Designing a minibinder against an archaeal molybdopterin synthase small subunit

The target was the molybdopterin synthase small subunit from Archaea: MYQTSWIVLLNMQYTQIAMVGVKIKLFANLREIAGVSELELEGENIQEILDILQNDHPQIQELIYDDDRGKKEIRAYINILINGNNIQHLEGSDTVLNEGDEIAIFPPVSGG

The starting binder was: PIRFSFEFAPGSSPAELQDQAISAIETLPKMAREALEAGVVGEAERERVFDRADEIMVEAQRRARAQ

Modelled complex:
């Protein structure tokens, strides 16, 4: 068994483990924009999920991010829960996902 | 069946509406998960809890816009 073969195999397995399937639940005007109340996505962390959502539904970007000096920041009143736990108490948008996680995304109450 | 009574406090500011809505939304899924695990409700009833959470968010947005 060659050492090079083990390194390649570990890298492939690590990459596959990092990509997980999750369920996304959308609420209020996010449901209206997406046309669905839930969907299934694959990603490594919250930021990747948000990137996928805005790519598929560009109107979501204005609800999730502030457009401040071209820098994307999650809006202060966006609440994202992983299995009921707010990401503000975790690693924020860098929070790592696990297979089967249920992610609930709530838009801000105030549009202003 | 899960029954959940929720009403916004009269005269709530948009920030207060946000806090009240999020508190309820964090509570409802936990209650529904516990009830499902205990065998008290099925998945269909748990999904209706998410619909109730949606109604709460929609109402919070409606009240905030009315100000």
């Amino acid at each position: 068994m060659y050492q090079t073969s083990w390194i390649v195999l570990l890298n492939m397995q690590y990459t596959q483990i990092a990509m997980v399937g999750v369920k996304i639940k959308l609420f209020a005007n996010l449901r209206e924009i997406a046309g669905v109340s839930e969907l299934e996505l694959e990603g490594e962390n919250i930021q990747e999920i948000l990137d996928i959502l805005q790519n598929d539904h560009p109107q979501i970007q204005e609800l999730i991010y502030d457009d401040d000096r071209g820098k994307k920041e999650i809006r202060a009143y966006i609440n994202i829960l992983i299995n009921g736990n707010n990401i503000q108490h975790l690693e924020g948008s860098d929070t790592v996902l696990n297979e089967g996680d249920e992610i609930a995304i709530f838009p801000p109450v105030s549009g202003g | 069946p899960i029954r959940f009574s929720f009403e916004f406090a009269p005269g709530s500011s948009p920030a207060e509406l946000q806090d009240q809505a999020i508190s309820a939304i964090e509570t409802l899924p936990k209650m529904a998960r516990e009830a499902l695990e205990a065998g008290v409700v099925g998945e269909a009833e748990r999904e209706r809890v998410f619909d109730r959470a949606d109604e709460i968010m929609v109402e919070a947005q409606r009240r905030a816009r009315a100000q």

All structures and changes in binding described here were predicted by computer, and none was measured.

The first trial, F50V/Q61W, was predicted to be very harmful. Both positions lay on the binder's second helix. Phe50 had rested against the target's Lys25, Phe27 and Glu102, while Gln61 had hydrogen-bonded to the target's Asn29 and the backbone of Pro108. The variant could not be placed reliably. Valine may have been too small to replace the ring, or tryptophan too bulky for a polar site.

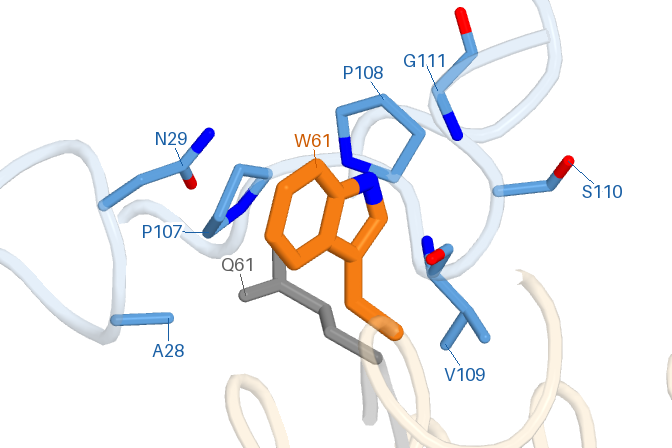
Q61W overlaid on the earlier pose, with the old side chain gray, the new one orange and target residues, including Asn29, Pro108 and Val109, blue. Only one of the repeated predictions is pictured each time, with dashes for its possible hydrogen bonds; only those that persist from model to model count as bonds in the text.

L17R/D54M was computed to be strongly unfavorable. Leu17, on the first helix, had only grazed the target's Val109. Asp54, on the second, had formed a salt bridge with the target's Arg31 and a hydrogen bond to the backbone of Ala28. No dependable pose emerged, though uncharged methionine could not have kept that salt bridge.

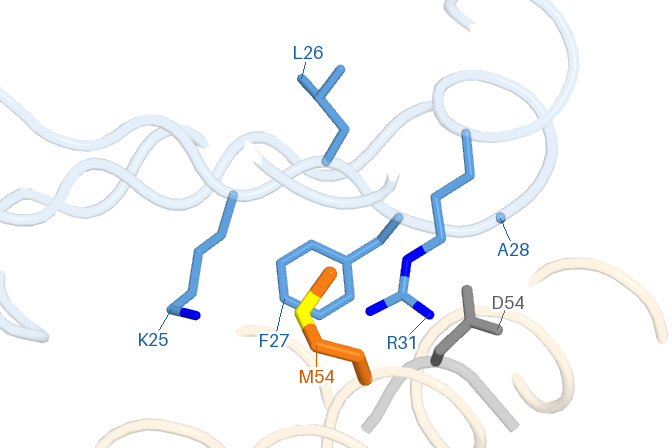
D54M overlaid on the earlier pose, near the target's Phe27, Ala28 and Arg31.

Next came E47D/A60M, on the second helix, which was predicted to be harmful. Glu47 had paired with the target's Lys25, a partner that the shorter aspartate apparently could not reach. Met60 lay against the target's Val109 as alanine had, but the binder's Gln18 lost its hydrogen bond to that valine's backbone.

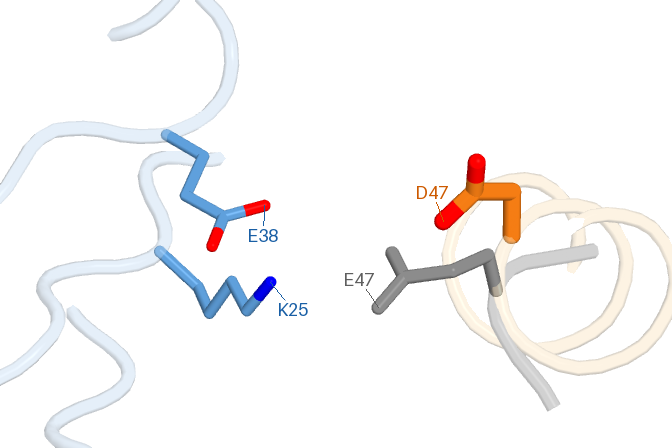
E47D with the target's Lys25 and Glu38.

P14V/A60V was computed to be unfavorable. On the first helix, Val14 gave up proline's faint contact with the target's Val109 and Ser110. Val60 still met Val109, but the hydrogen bond from the binder's Gln18 to that residue vanished again. Side chains larger than alanine at position 60 may have crowded this corner.

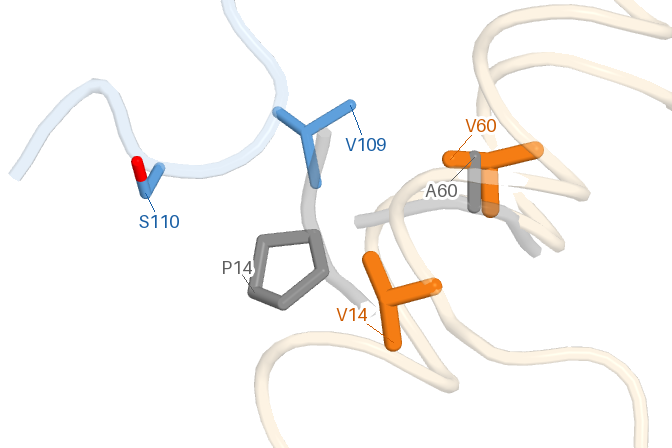
A60V and P14V beside the target's Val109 and Ser110.

The pair P14G/A64P was predicted to be harmful. Pro14 and the second helix's Ala64 had both brushed the target's Val109, and neither replacement held a lasting contact. Glycine and an internal proline both tend to destabilize helices, which may have outweighed new contacts with the target's Asn79 and Asn83. The binder's Gln18 also lost its bond to Val109, this time with Ala60 unchanged.

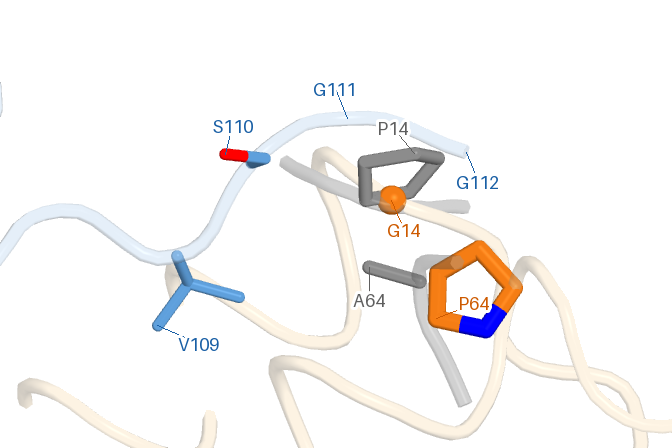
A64P and P14G with the target's Val109 through Gly112.

R33T/Q61T was computed to be highly unfavorable. Arg33, on the first helix, had leaned on the target's Asn83, whereas threonine merely skimmed Glu102. Thr61, probably too short, made neither of glutamine's hydrogen bonds. Further along the second helix, Glu47 lost its salt bridge and Phe50 came away from the target's Phe27.

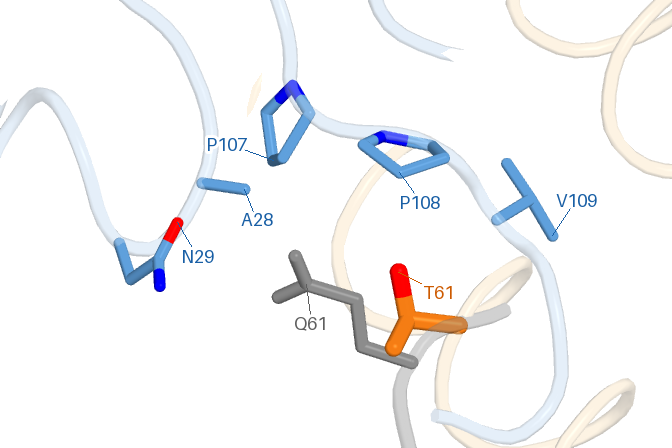
Q61T near the target's Asn29, Pro108 and Val109.

L17Q/F50D was predicted to be severely harmful, and the variant had no reliable placement. Since Leu17 had contributed little contact, the likelier cause was at position 50. There, aspartate replaced a ring that had covered the target's Phe27, and it would have put a negative charge near the target's Glu102.

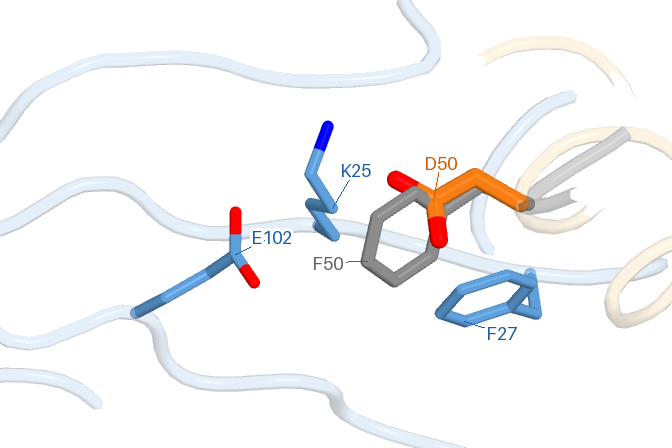
F50D overlaid on the earlier pose, with the target's Lys25, Phe27 and Glu102.

Q61N/A64L was computed to be unfavorable. The shorter Asn61 hydrogen-bonded to the backbone of the target's Ser110 and Gly111 instead of reaching Asn29 and Pro108. Leu64 settled against the target's Val109 and Ser110, while the binder's Ala21 gained contact with Val109 and Ala60 lost it. The new contacts seemingly did not make up for the original ones.

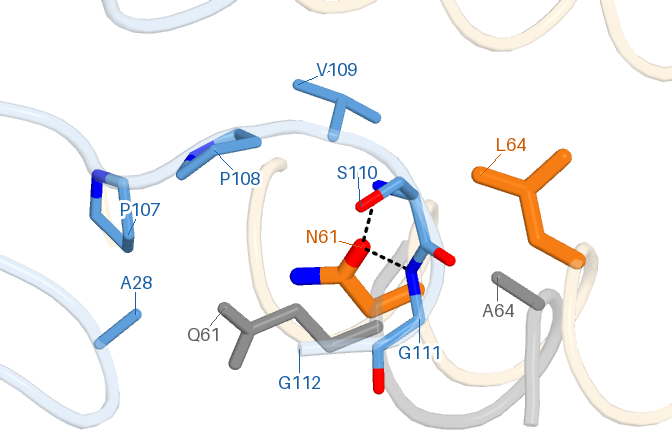
Q61N and A64L beside the target's Pro108, Val109, Ser110 and Gly111.

E26Q/D54E was predicted to be helpful. On the first helix, Gln26 kept glutamate's contact with the target's Leu81 and added a hydrogen bond to Asn86. Glu54 preserved the links to the target's Ala28 and Arg31, and its longer chain also lay against Phe27. Either substitution could have supplied the gain, and both were carried into the new running best.

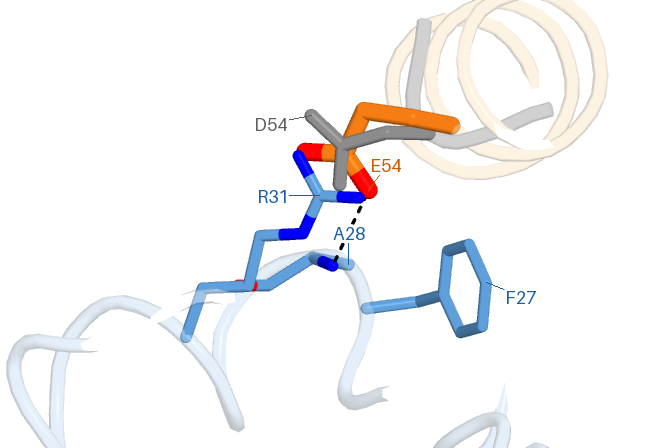
D54E with the target's Phe27, Ala28 and Arg31.

Made on that design, Q26H/F50Y was computed to be very unfavorable. No trustworthy pose showed what became of Gln26's bond to the target's Asn86 or of Phe50's contacts. Tyrosine adds only a hydroxyl, but a snug site may have had no room for it. The histidine could also have been responsible.

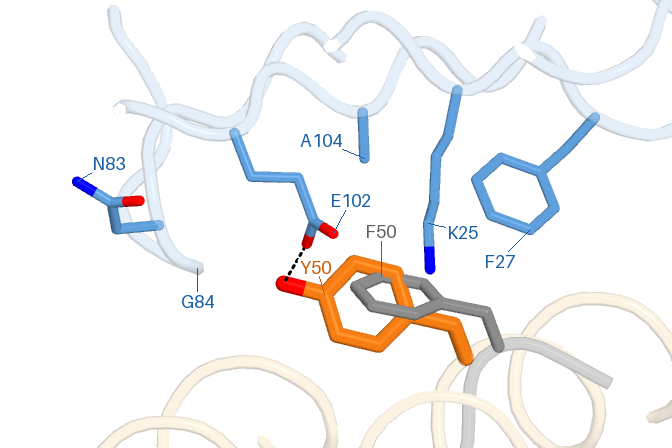
F50Y among the target's Lys25, Phe27, Glu102 and Ala104.

G11N/P29M was predicted to be helpful. Position 11, in a loop, had no persistent target contact before or after. On the first helix, Pro29 had touched the target's Gly84, whereas methionine reached Phe27 and Ala104. Covering that hydrophobic surface, and removing a proline from a helix, plausibly explained the gain. Both substitutions joined the running best, although the binder's Gln18, Gln26 and Arg33 lost interactions with the target's Tyr77, Asn86 and Glu102, respectively.

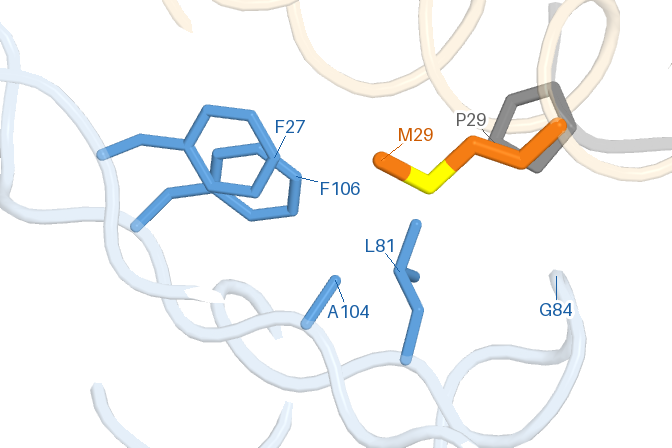
P29M near the target's Phe27, Gly84 and Ala104.

E43S/E54D was predicted to be harmless, with no real gain, so the running best stayed as it was. Serine dropped the second helix's marginal contact between Glu43 and the target's Lys23. Asp54 kept all of glutamate's partners, including the target's Phe27, which suggested that either acid could serve here.

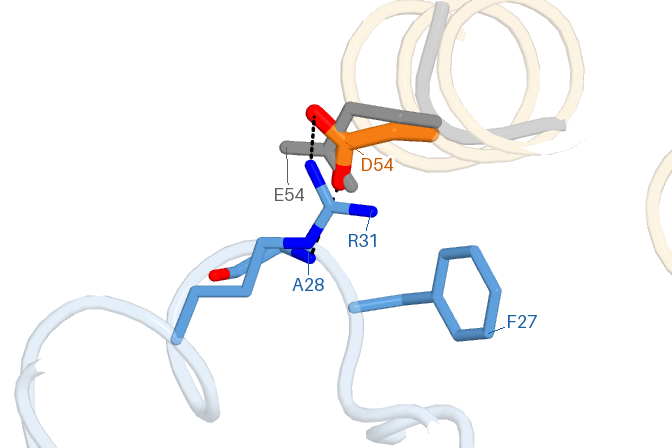
E54D with the target's Phe27, Ala28 and Arg31.

A53W/A64P was computed to be strongly unfavorable. These second-helix alanines had sat against the target's Phe27 and Val109, respectively, and the variant could not be positioned with any certainty. Tryptophan may have overfilled a space suited to a methyl group, and proline may have distorted the end of the helix.

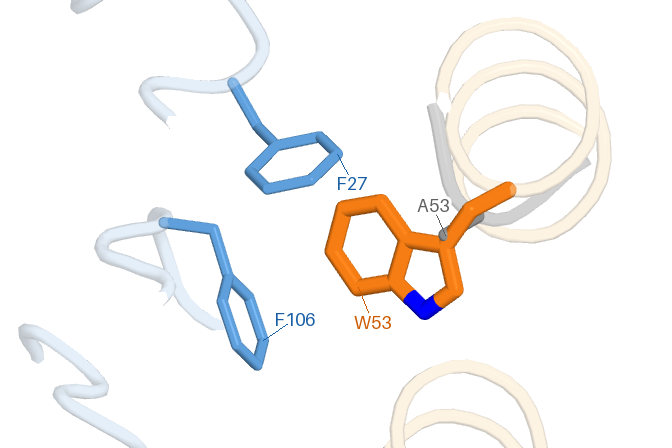
A53W beside the target's Phe27 and Phe106.

The trial of I22V/R46K was predicted to be harmful. Ile22, on the first helix, had pressed against the target's Phe106, but the smaller valine only brushed Asn79 and Asn86. On the second helix, Lys46 retained arginine's salt bridge to the target's Glu102, so the lost hydrophobic contact seemed the more probable cause.

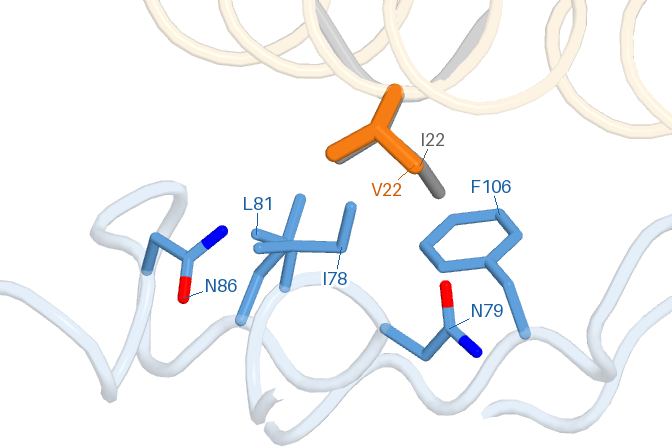
I22V with the target's Asn79, Asn86 and Phe106.

A32Y/M57F was computed to be favorable. On the first helix, Tyr32 just reached the target's Glu102, where alanine had had no regular partner. On the second, Phe57 kept methionine's contacts with the target's Phe106, Pro107 and Val109 and added Ala28, suggesting that a broad ring suited this nonpolar patch. The binder's Met29 also shifted from the target's Phe27 toward Leu81, Asn83 and Gly84. This variant became the running best.

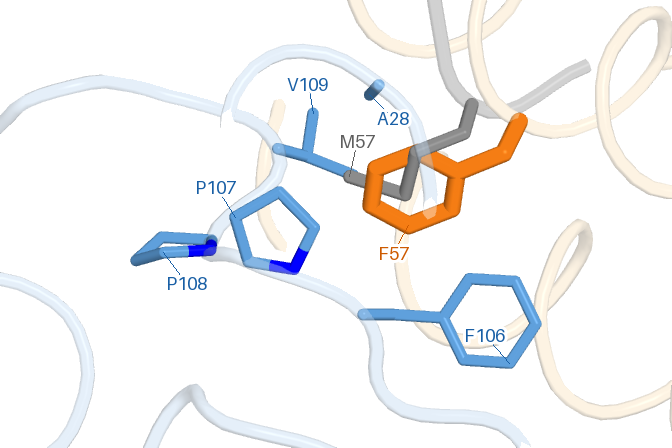
M57F among the target's Ala28, Phe106, Pro107 and Val109.

K30Y/F57T was predicted to be very harmful. Lys30, on the first helix, had lain along the target's Gly84 and Asn85, while tyrosine hardly met Gly84. Thr57 made only glancing contact with the patch that phenylalanine had covered, and the binder's Met29 lost the target's Asn83 and Ala104. Looser packing on both helices probably accounted for the drop.

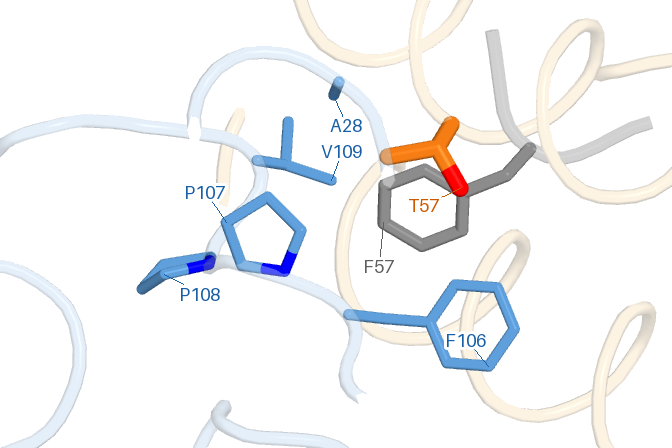
F57T near the target's Ala28, Phe106 and Pro107.

Q18M/E54D was computed to be unfavorable. On the first helix, Met18 touched the target's Pro108 and Val109 but lacked the amide for glutamine's backbone hydrogen bond. Asp54 kept the salt bridge to the target's Arg31 but this time lost the bond to Ala28. Because aspartate had been tolerated earlier, the cost may have come from Met18 or from the combination.

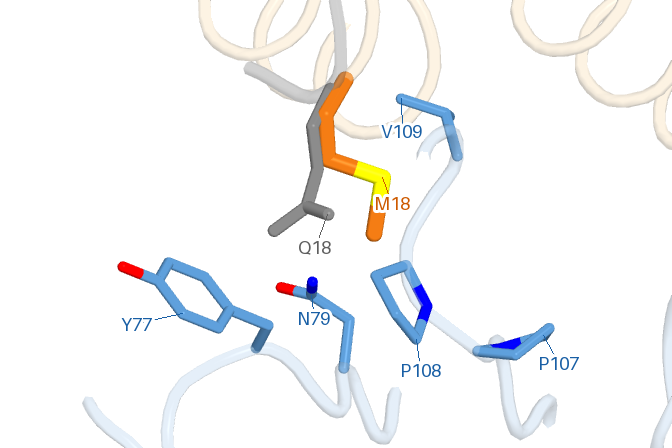
Q18M with the target's Tyr77, Pro108 and Val109.

I22V/E54A was predicted to be severely harmful. Val22 again lost the target's Phe106, and Ala54 stayed against Phe27 without the links to Ala28 and Arg31. The binder's Gln61 also lost its hydrogen bonds, and Phe50 left the target's Phe27. The drop exceeded that of the earlier I22V trial, hinting that an acid at position 54 helped seat the second helix.

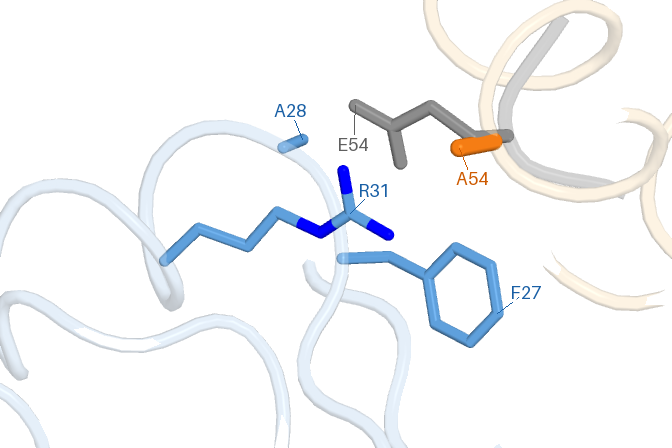
E54A beside the target's Phe27, Ala28 and Arg31.

I25K/F57L was computed to be highly unfavorable. Ile25, on the first helix, and Phe57 had both rested on the target's Phe106. The binder now adopted a different pose, in which neither new residue held on to the target. The cost of burying lysine's charge was a plausible reason, perhaps compounded by losing the ring at position 57.

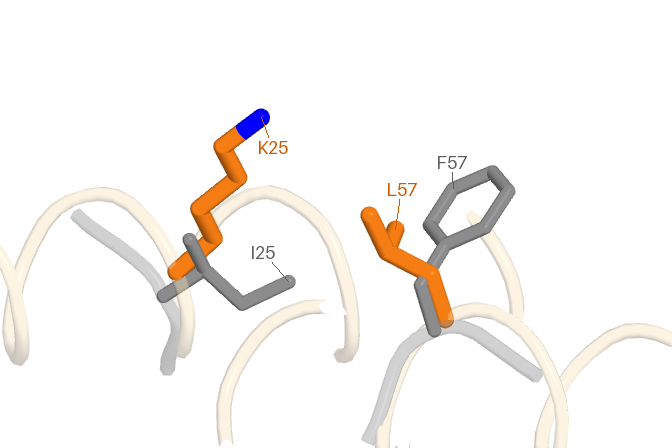
F57L and I25K with the old binder overlaid on the new pose, where no target residue is near enough to draw.

The best design overall carried G11N/E26Q/P29M/A32Y/D54E/M57F. It was predicted to be far better than the starting binder, and its interface was modelled with confidence.

Its sequence was: PIRFSFEFAPNSSPAELQDQAISAIQTLMKMYREALEAGVVGEAERERVFDRAEEIFVEAQRRARAQ

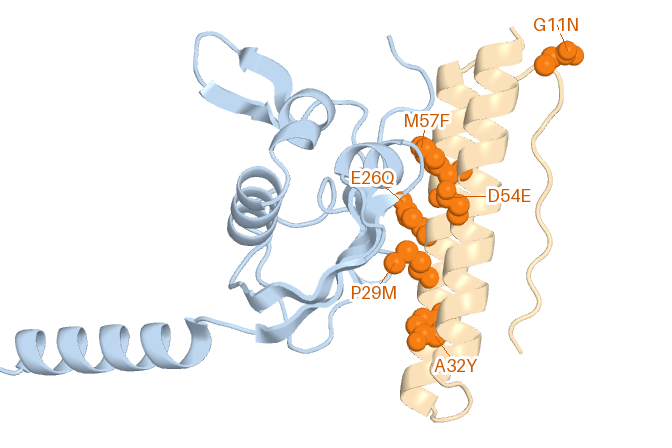
The final complex, with the target pale blue, the binder pale orange and side chains that differ from the start as orange spheres.

Because substitutions came in pairs, the role of each position remained an inference. The predictions favored hydrophobic cover for the target's Phe27, Phe106 and their neighbors, supplied by the binder's Ile22, Ile25, Met29, Phe50 and Phe57, with small alanines at 53 and 60. Around that core they favored polar side chains of the right reach: an acid at 54 for the target's Arg31 and Ala28, Gln61 for the target's Asn29 and Pro108, and Gln18 for the backbone of the target's Val109. They disfavored designs that shrank the core residues or made them polar or charged, removed the acid at 54, replaced Gln18 or Gln61, added bulk at 53 or 60, or put proline at 64.